Side-chain edits in a minibinder against a VOC domain-containing protein

The target was a VOC domain-containing protein, with this sequence: MERVNGIGGYFLRASDPDALSAWYQDRLGVDTTEGVWRQEAGPTVVAAFEAETDYFGERADGFGRQQTMLNFRVDDLDAMLEQLQAAEADVDDEIQEMEGIGRFGWVTDPEGNRIELWEPAPETLGDPDAEG

The starting binder had this sequence: MSEEELRREIERAIREVVEIAREIAREDPSKRDEVLMLLARAKVIYAQYKSLEKQVRAFRRLLRLARRILREAREERRRR

Computed backbone of the complex, before any changes:
């Protein structure tokens, strides 16, 4: 039976697509303008939330509730949040710590999409260098 | 159950899932994907429900799954 192999792209609506693409490149390091973004190896979680969830926030532009939320892995959550704050991005004040799972923070892009940032706990990722 | 009791049960459940996941990893390092799945589901359950009662029910199901996987890991280890 045929199966999908991975996420080959993620596409966003924007009032100004070039500006939004630049924001993702400049703030998060996602190569949106010059080539294909090659992700580093690591786990990807796909899950459904109840329709009533407020975990994805609300869109700032009044388009209604956000339907999906990206979760990006990051090696150093504190450093990422600090640089986002220095750039005056809309960073949520909460940091969630879940022992054995990781640390989580949130930022909202210029179109009002809430993004989750995840620093995995070492046991969640395993040793990426061990290939094991 | 009171709201406070539900919150305490959820906290215990998260700790127990993490401990079982650690034990699965120790028993059978080849079950890395199952360990990641258990941990990811714990985070999702904690985030996805507004109702504490729904969270408790979902965590009870997750714990049953985690315990089953641990039993399988122990059985497979014994066959080696």
């Amino acid at each position: 039976m045929e199966r999908v192999n991975g996420i080959g792209g993620y596409f966003l609506r924007a009032s100004d697509p070039d500006a939004l693409s630049a924001w993702y490149q400049d703030r998060l390091g996602v190569d949106t303008t010059e080539g294909v973004w090659r992700q580093e190896a690591g786990p990807t979680v796909v899950a459904a939330f109840e329709a009533e969830t407020d975990y994805f926030g609300e869109r700032a532009d009044g388009f209604g509730r956000q339907q999906t939320m990206l979760n990006f892995r990051v090696d150093d959550l504190d450093a990422m949040l600090e640089q986002l704050q220095a750039a005056e991005a809309d960073v949520d004040d909460e940091i969630q710590e879940m022992e054995g799972i990781g640390r989580f923070g949130w930022v909202t892009d210029p179109e009002g999409n809430r993004i989750e940032l995840w620093e995995p706990a070492p046991e969640t990722l395993g040793d990426p260098d061990a290939e094991g | 159950m009171s709201e406070e009791e539900l919150r305490r049960e959820i906290e215990r459940a998260i700790r127990e899932v993490v401990e079982i996941a650690r034990e699965i990893a120790r028993e059978d390092p080849s079950k890395r994907d199952e360990v990641l799945m258990l941990l990811a589901r714990a985070k999702v359950i904690y985030a996805q429900y507004k109702s504490l009662e729904k969270q408790v029910r979902a965590f009870r199901r997750l714990l049953r799954l985690a315990r089953r996987i641990l039993r399988e890991a122990r059985e497979e280890r014994r066959r080696r």

All structures and all changes in binding were predicted computationally, and none was confirmed by measurement.

Trial 1. Ile14Met + Leu39Gln was disfavored by the calculation. In the binder, Ile14 on the first helix had rested against target Met98, and Leu39 on the second helix against target Ile101 and Thr124. The variant could not be placed reliably on the target. Putting a polar amide into a hydrophobic contact may have been costly, but the two edits were not separated here.

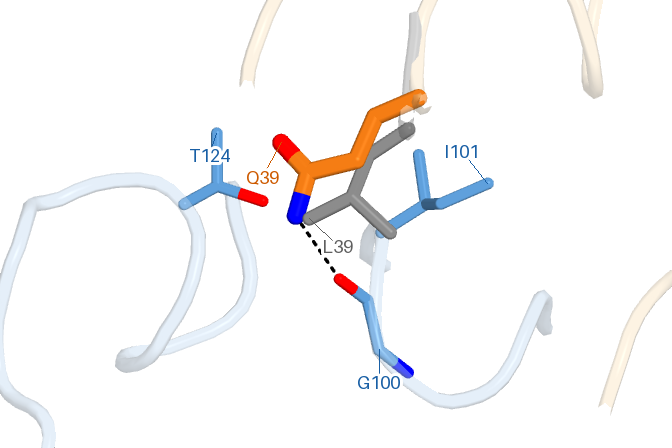
Leu39Gln beside target Gly100, Ile101 and Thr124, with the old side chain gray, the new one orange and target residues blue. Each close-up shows one of several predicted models, with close polar atoms joined by dashes; the text goes by what most predictions agree on, which may be fewer bonds.

Trial 2. Glu16Arg left the modelled interaction essentially unchanged. Neither side chain at this first-helix position held a lasting contact with the target, which probably explains why reversing the charge mattered so little. Elsewhere, binder Leu36 lost touch with target Pro43, and binder Val44 with target Phe49. The starting design remained the parent sequence.

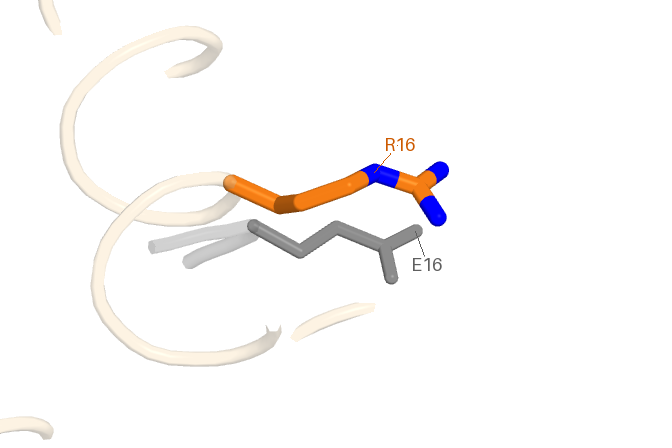
Glu16Arg, with no target residue near enough to be drawn.

Trial 3. Arg32Ile was computed to be favorable and became the parent sequence. The arginine, on the second helix, had found no stable partner, whereas isoleucine lay against target Leu125. Binder Asp33 and Leu36 also reached target Pro43 and Pro120, respectively, although some packing was lost elsewhere. A hydrophobic contact with Leu125 may have helped settle this end of the helix.

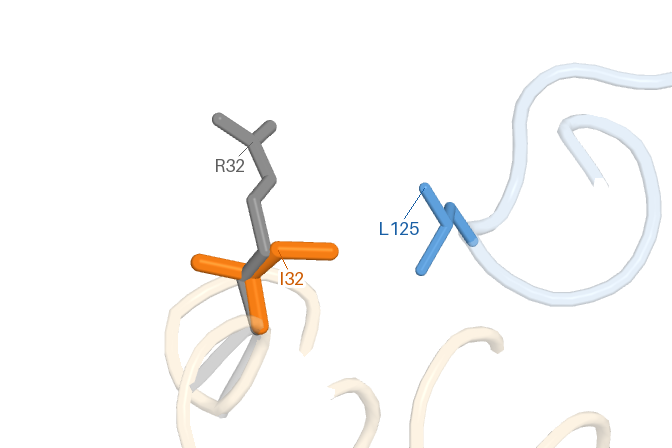
Arg32Ile near target Leu125, with the old binder superimposed on the new pose.

Trial 4. Met37Phe made no appreciable difference to the calculated binding and was not kept. On the second helix, methionine had touched target Pro43, and the ring covered both Pro43 and Val45. However, binder Arg41 lost its own contact with Val45, so one contact may simply have replaced another.

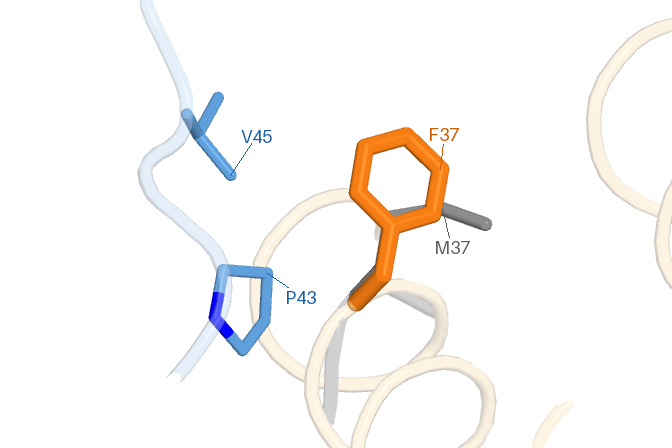
Met37Phe beside target Pro43 and Val45.

Trial 5. With Leu39Phe, the modelled interaction got much weaker. Leucine had nestled among target Ile101, Trp118 and Thr124, and the phenylalanine variant had no dependable pose. Both side chains are hydrophobic, so the likely problem was a rigid ring too bulky for the space.

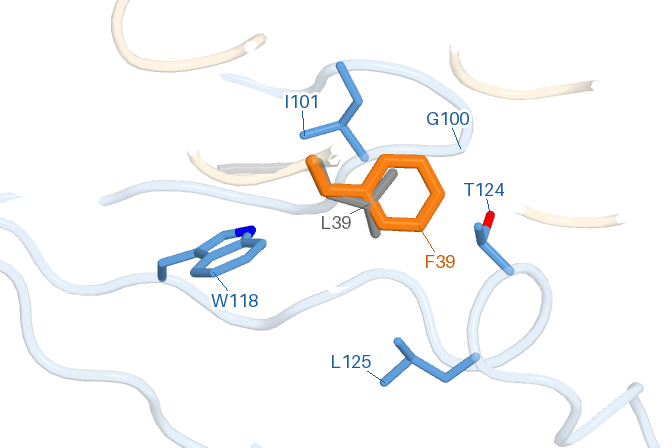
Leu39Phe superimposed on the earlier design's pose, among target Gly100, Ile101, Trp118, Thr124 and Leu125.

Trial 6. The calculation disfavored Arg22Phe. From the first helix, arginine had formed a salt bridge with target Glu123 and leaned on Thr124. Phenylalanine still touched both but could not pair with the charge, and binder Leu36 lost target Leu125. This polar patch seemed to prefer a polar partner.

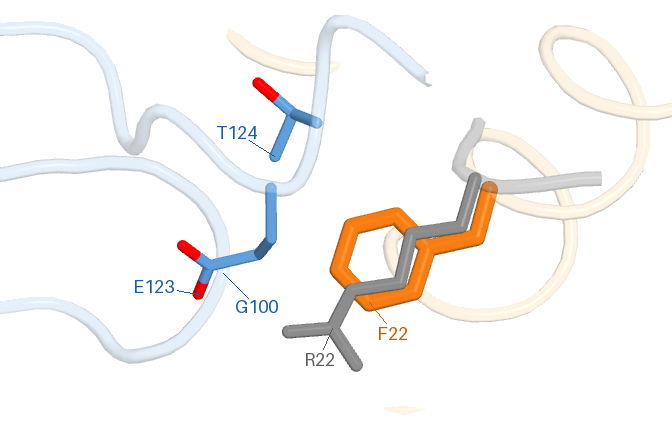
Arg22Phe beside target Gly100, Glu123 and Thr124.

Trial 7. Ala25Ser + Leu36Ile was computed to be unfavorable. Binder Ala25 had only grazed the target around Thr124, and serine made no lasting contact. Binder Leu36 had fitted against target Pro43, Trp118, Pro120 and Leu125, whereas isoleucine kept only Pro43 and picked up Gly126. Binder Ile32 also slipped from target Leu125 to Gly126. Branching nearer the backbone may have spoiled the fit at position 36, though the serine could have contributed.

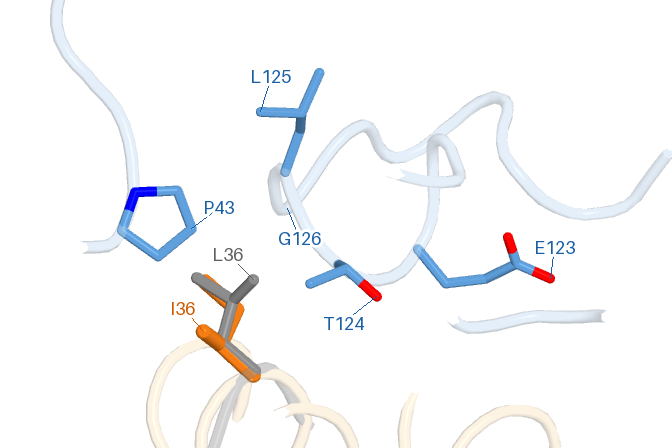
Leu36Ile near target Pro43, Thr124, Leu125 and Gly126, with the old binder superimposed on the new pose.

Trial 8. Ala40Gln strengthened the modelled interaction and joined the parent sequence. Alanine, in the middle of the second helix, had touched only target Trp118. Glutamine kept that contact, extended to Val45 and formed a hydrogen bond with Asn71, while binder Leu36 gained target Arg73. The longer side chain apparently filled spare room and brought its amide to a polar partner.

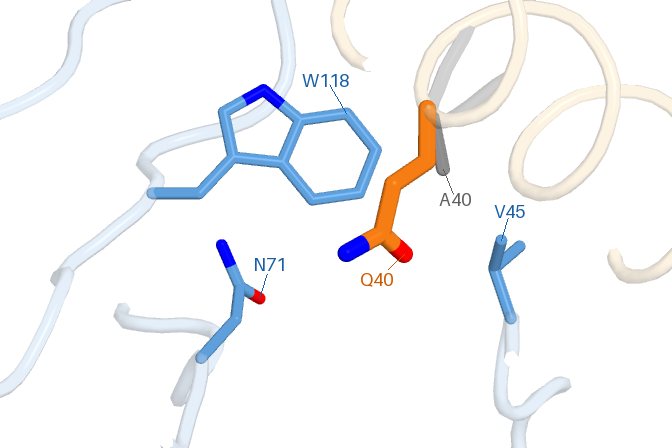
Ala40Gln beside target Val45, Asn71 and Trp118.

Trial 9. Ile32Arg + Tyr46Lys was favored by the calculation, and both edits were carried forward. The restored arginine now lay along target Leu125, as isoleucine had, and added a salt bridge with Asp127. It had held neither contact in the starting design, so its value probably depended on its surroundings. Further along the helix, Lys46 only brushed target Met98, where tyrosine had packed. Binder Val35 also gained target Leu125, while binder Lys43 lost a hydrogen bond to target Gln96. Neither edit could be credited alone.

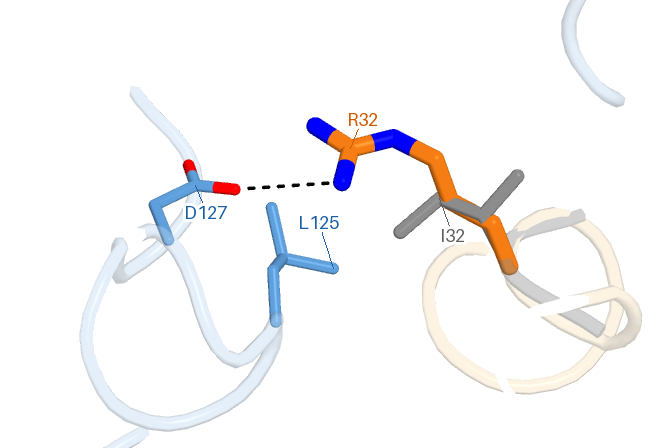
Ile32Arg beside target Leu125 and Asp127.

Trial 10. Ile14Phe + Ala25Leu + Gln48Tyr + Lys50Asn was strongly disfavored by the calculation. Binder Ile14 and Ala25 had made only glancing contacts. Binder Gln48 had lain against target Phe49 and hydrogen-bonded to the backbone of Ala48, and the backbone of binder Lys50, in the following loop, had bonded to target Glu50. No trustworthy pose emerged. Added bulk or the loss of the Gln48 amide could have been responsible.

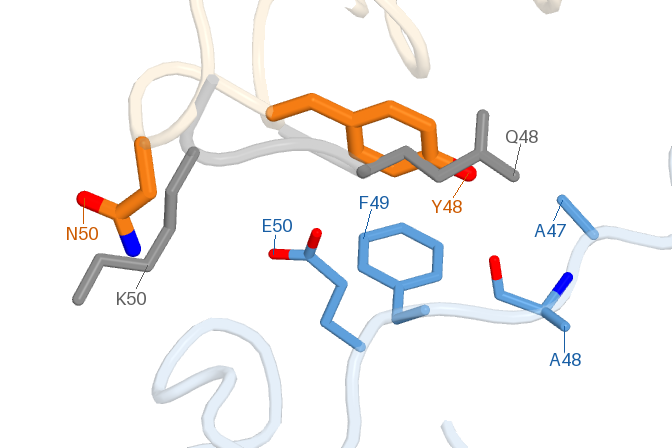
Gln48Tyr + Lys50Asn superimposed on the earlier design's pose, near target Ala47, Ala48, Phe49 and Glu50.

Trial 11. Val44Ile made the modelled interaction much weaker. Both residues met target Phe49 from the second helix, but the whole binder shifted. On the first helix, Val18 left target Gly100 and Ile101, and Arg22 lost its packing on target Thr124. In this parent sequence, one extra carbon seemed enough to disturb distant contacts.

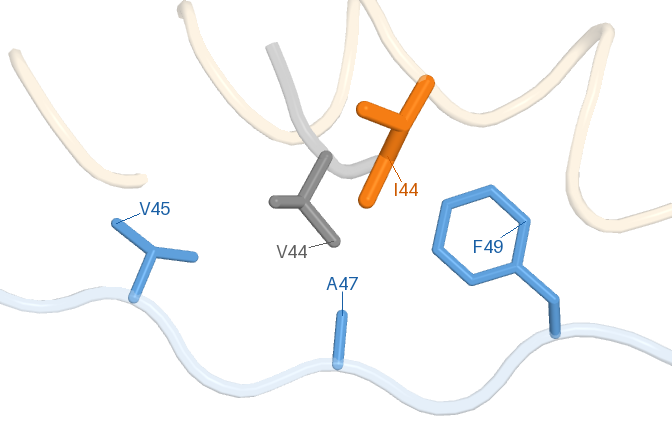
Val44Ile beside target Val45, Ala47 and Phe49.

Trial 12. Lys43Arg + Ala47Pro + Gln48Met + Tyr49Arg was computed to be highly unfavorable, and the binder's position became uncertain. Binder Lys43 had run along target Met98 and Phe104, with a hydrogen bond to Tyr55 and a salt bridge to Glu116. Binder Ala47 had sat against target Phe49 and Tyr55, while binder Tyr49 had scarcely reached the target. Proline tends to disrupt a helix, and methionine cannot replace the hydrogen bond of Gln48, but no single cause could be assigned.

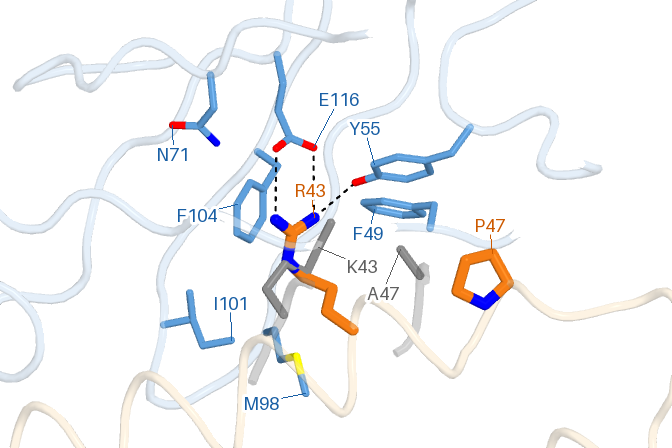
Lys43Arg + Ala47Pro among target Phe49, Tyr55, Met98, Phe104 and Glu116.

Trial 13. Leu39Gln, this time alone, was heavily disfavored by the calculation. Glutamine kept leucine's contacts with target Ile101, Trp118 and Thr124 and even hydrogen-bonded to the backbone of Gly100. Binder Arg22 gained a salt bridge with target Glu123, while binder Arg32 lost the one with target Asp127. The new bonds probably did not repay the cost of stripping water from an amide in a largely hydrophobic site.

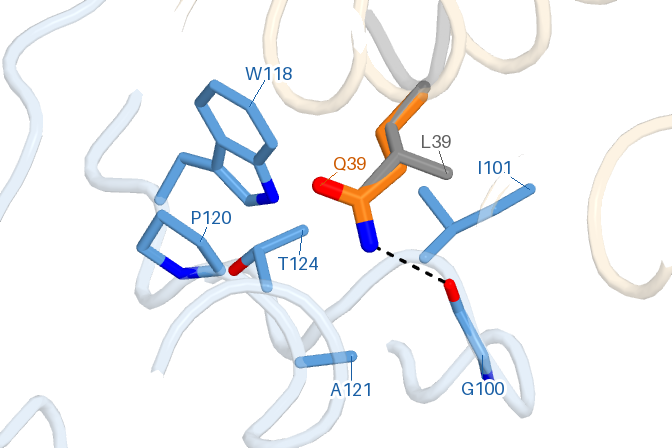
Leu39Gln among target Gly100, Ile101, Trp118 and Thr124.

Trial 14. With Val44Leu, the modelled interaction weakened sharply. Leucine reached target Tyr55 as well as Phe49, but the binder moved, and its Val18 and Arg22 lost the same packing as with Val44Ile. A new salt bridge from Arg22 to target Glu99 evidently did not compensate. Extra bulk again appeared hard to accommodate in this parent sequence.

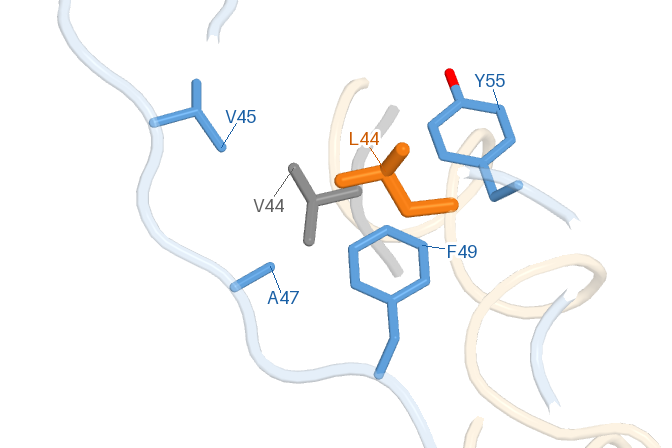
Val44Leu beside target Val45, Ala47, Phe49 and Tyr55.

Trial 15. Arg32Glu + Met37Tyr + Gln40Ala + Lys43Tyr was computed to be very unfavorable, with no reliable pose. The edits placed a negative charge near target Asp127, set a ring beside target Pro43, and removed the side chains that had paired with target Asn71 and Glu116. Several polar pairings were given up at once, so their separate costs remained unknown.

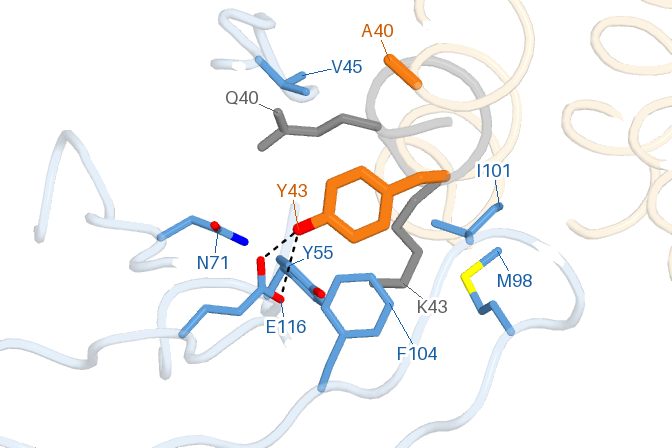
Gln40Ala + Lys43Tyr among target Val45, Tyr55, Asn71, Phe104 and Glu116.

Trial 16. The calculation strongly disfavored Met37Phe + Val44Ile. Binder Ile44 still touched target Phe49, but the pose shifted and binder Val18 and Arg22 again lost their packing. Binder Phe37 held no lasting contact, whereas methionine had met target Pro43. The resemblance to trial 11 pointed toward position 44.

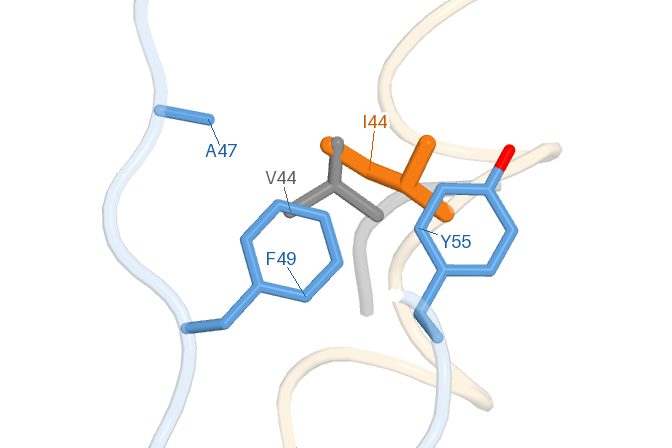
Val44Ile near target Ala47, Phe49 and Tyr55, with the old binder superimposed on the new pose.

Trial 17. Glu16Arg + Met37Phe was computed to be roughly neutral and was not kept. Binder Arg16 stayed clear of the target, and Phe37 again added target Val45 at the expense of binder Arg41. The backbone hydrogen bond from binder Lys50 to target Glu50 also disappeared.

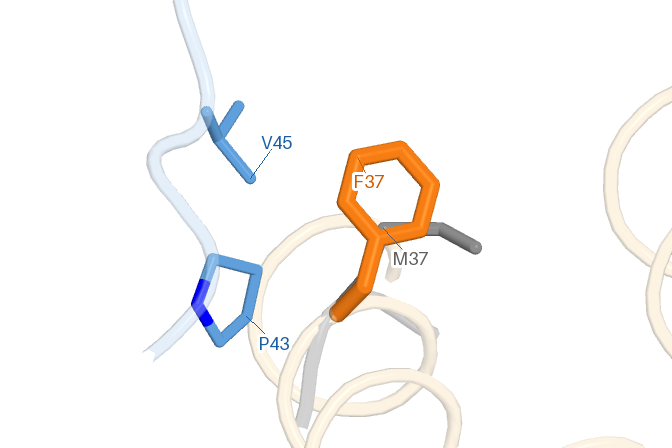
Met37Phe beside target Pro43 and Val45.

Trial 18. Glu16Arg + Met37Phe + Val44Ile + Lys50Leu was favored by the calculation, and all four edits were kept. Binder Arg16 remained without a partner, Phe37 covered target Pro43 and Val45, and Ile44 met target Phe49, now without displacing the binder. Leu50 preserved the backbone hydrogen bond to target Glu50. New hydrogen bonds joined binder Lys43 to target Gln96, the backbone of binder Ala47 to target Thr53, and the backbones of binder Gln48 and target Glu50. Leucine may have adjusted the loop so that Ile44 could fit, but it was never tested alone, and the contacts did not establish a mechanism.

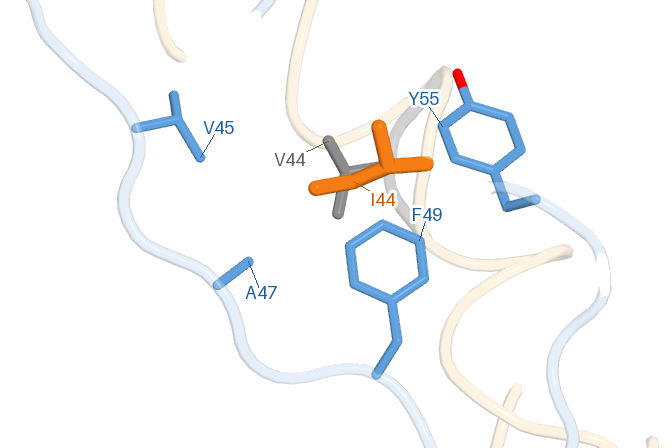
Val44Ile beside target Val45, Ala47, Phe49 and Tyr55.

That variant was the best overall, with a confidently modelled interface and much stronger predicted binding than the start. Its net edits were Glu16Arg + Met37Phe + Ala40Gln + Val44Ile + Tyr46Lys + Lys50Leu, giving this sequence: MSEEELRREIERAIRRVVEIAREIAREDPSKRDEVLFLLQRAKIIKAQYLSLEKQVRAFRRLLRLARRILREAREERRRR

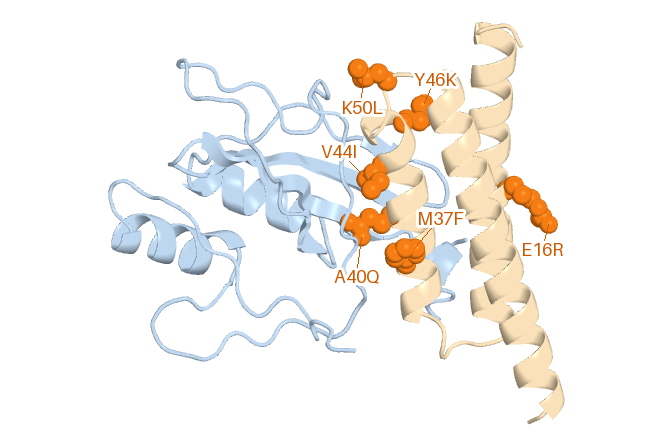
The final complex, with the target pale blue, the binder pale orange and side chains that differ from the start as orange spheres.

For this target, the predictions favored an interface carried by the binder's second helix. Leucine suited position 36, against target Pro43, Trp118, Pro120 and Leu125, and position 39, against target Ile101, Trp118 and Thr124. Position 40 did better with a glutamine reaching target Asn71 than with alanine, and position 32 with a side chain able to lie on target Leu125.

The favored designs also retained binder Lys43 between hydrophobic and polar partners, and a small Ala47 and a hydrogen-bonding Gln48 beside target Phe49, although none of these was edited alone. The first helix contributed Val18 against target Ile101 and a polar Arg22 near target Glu123 and Thr124.

The predictions argued against an amide or an aromatic ring at position 39, a ring at position 22, and enlarging Val44 by itself. Isoleucine at 44 was favored only in the combination that included Leu50. Extra contacts at an edited position were not enough when the rest of the modelled interface moved out of place.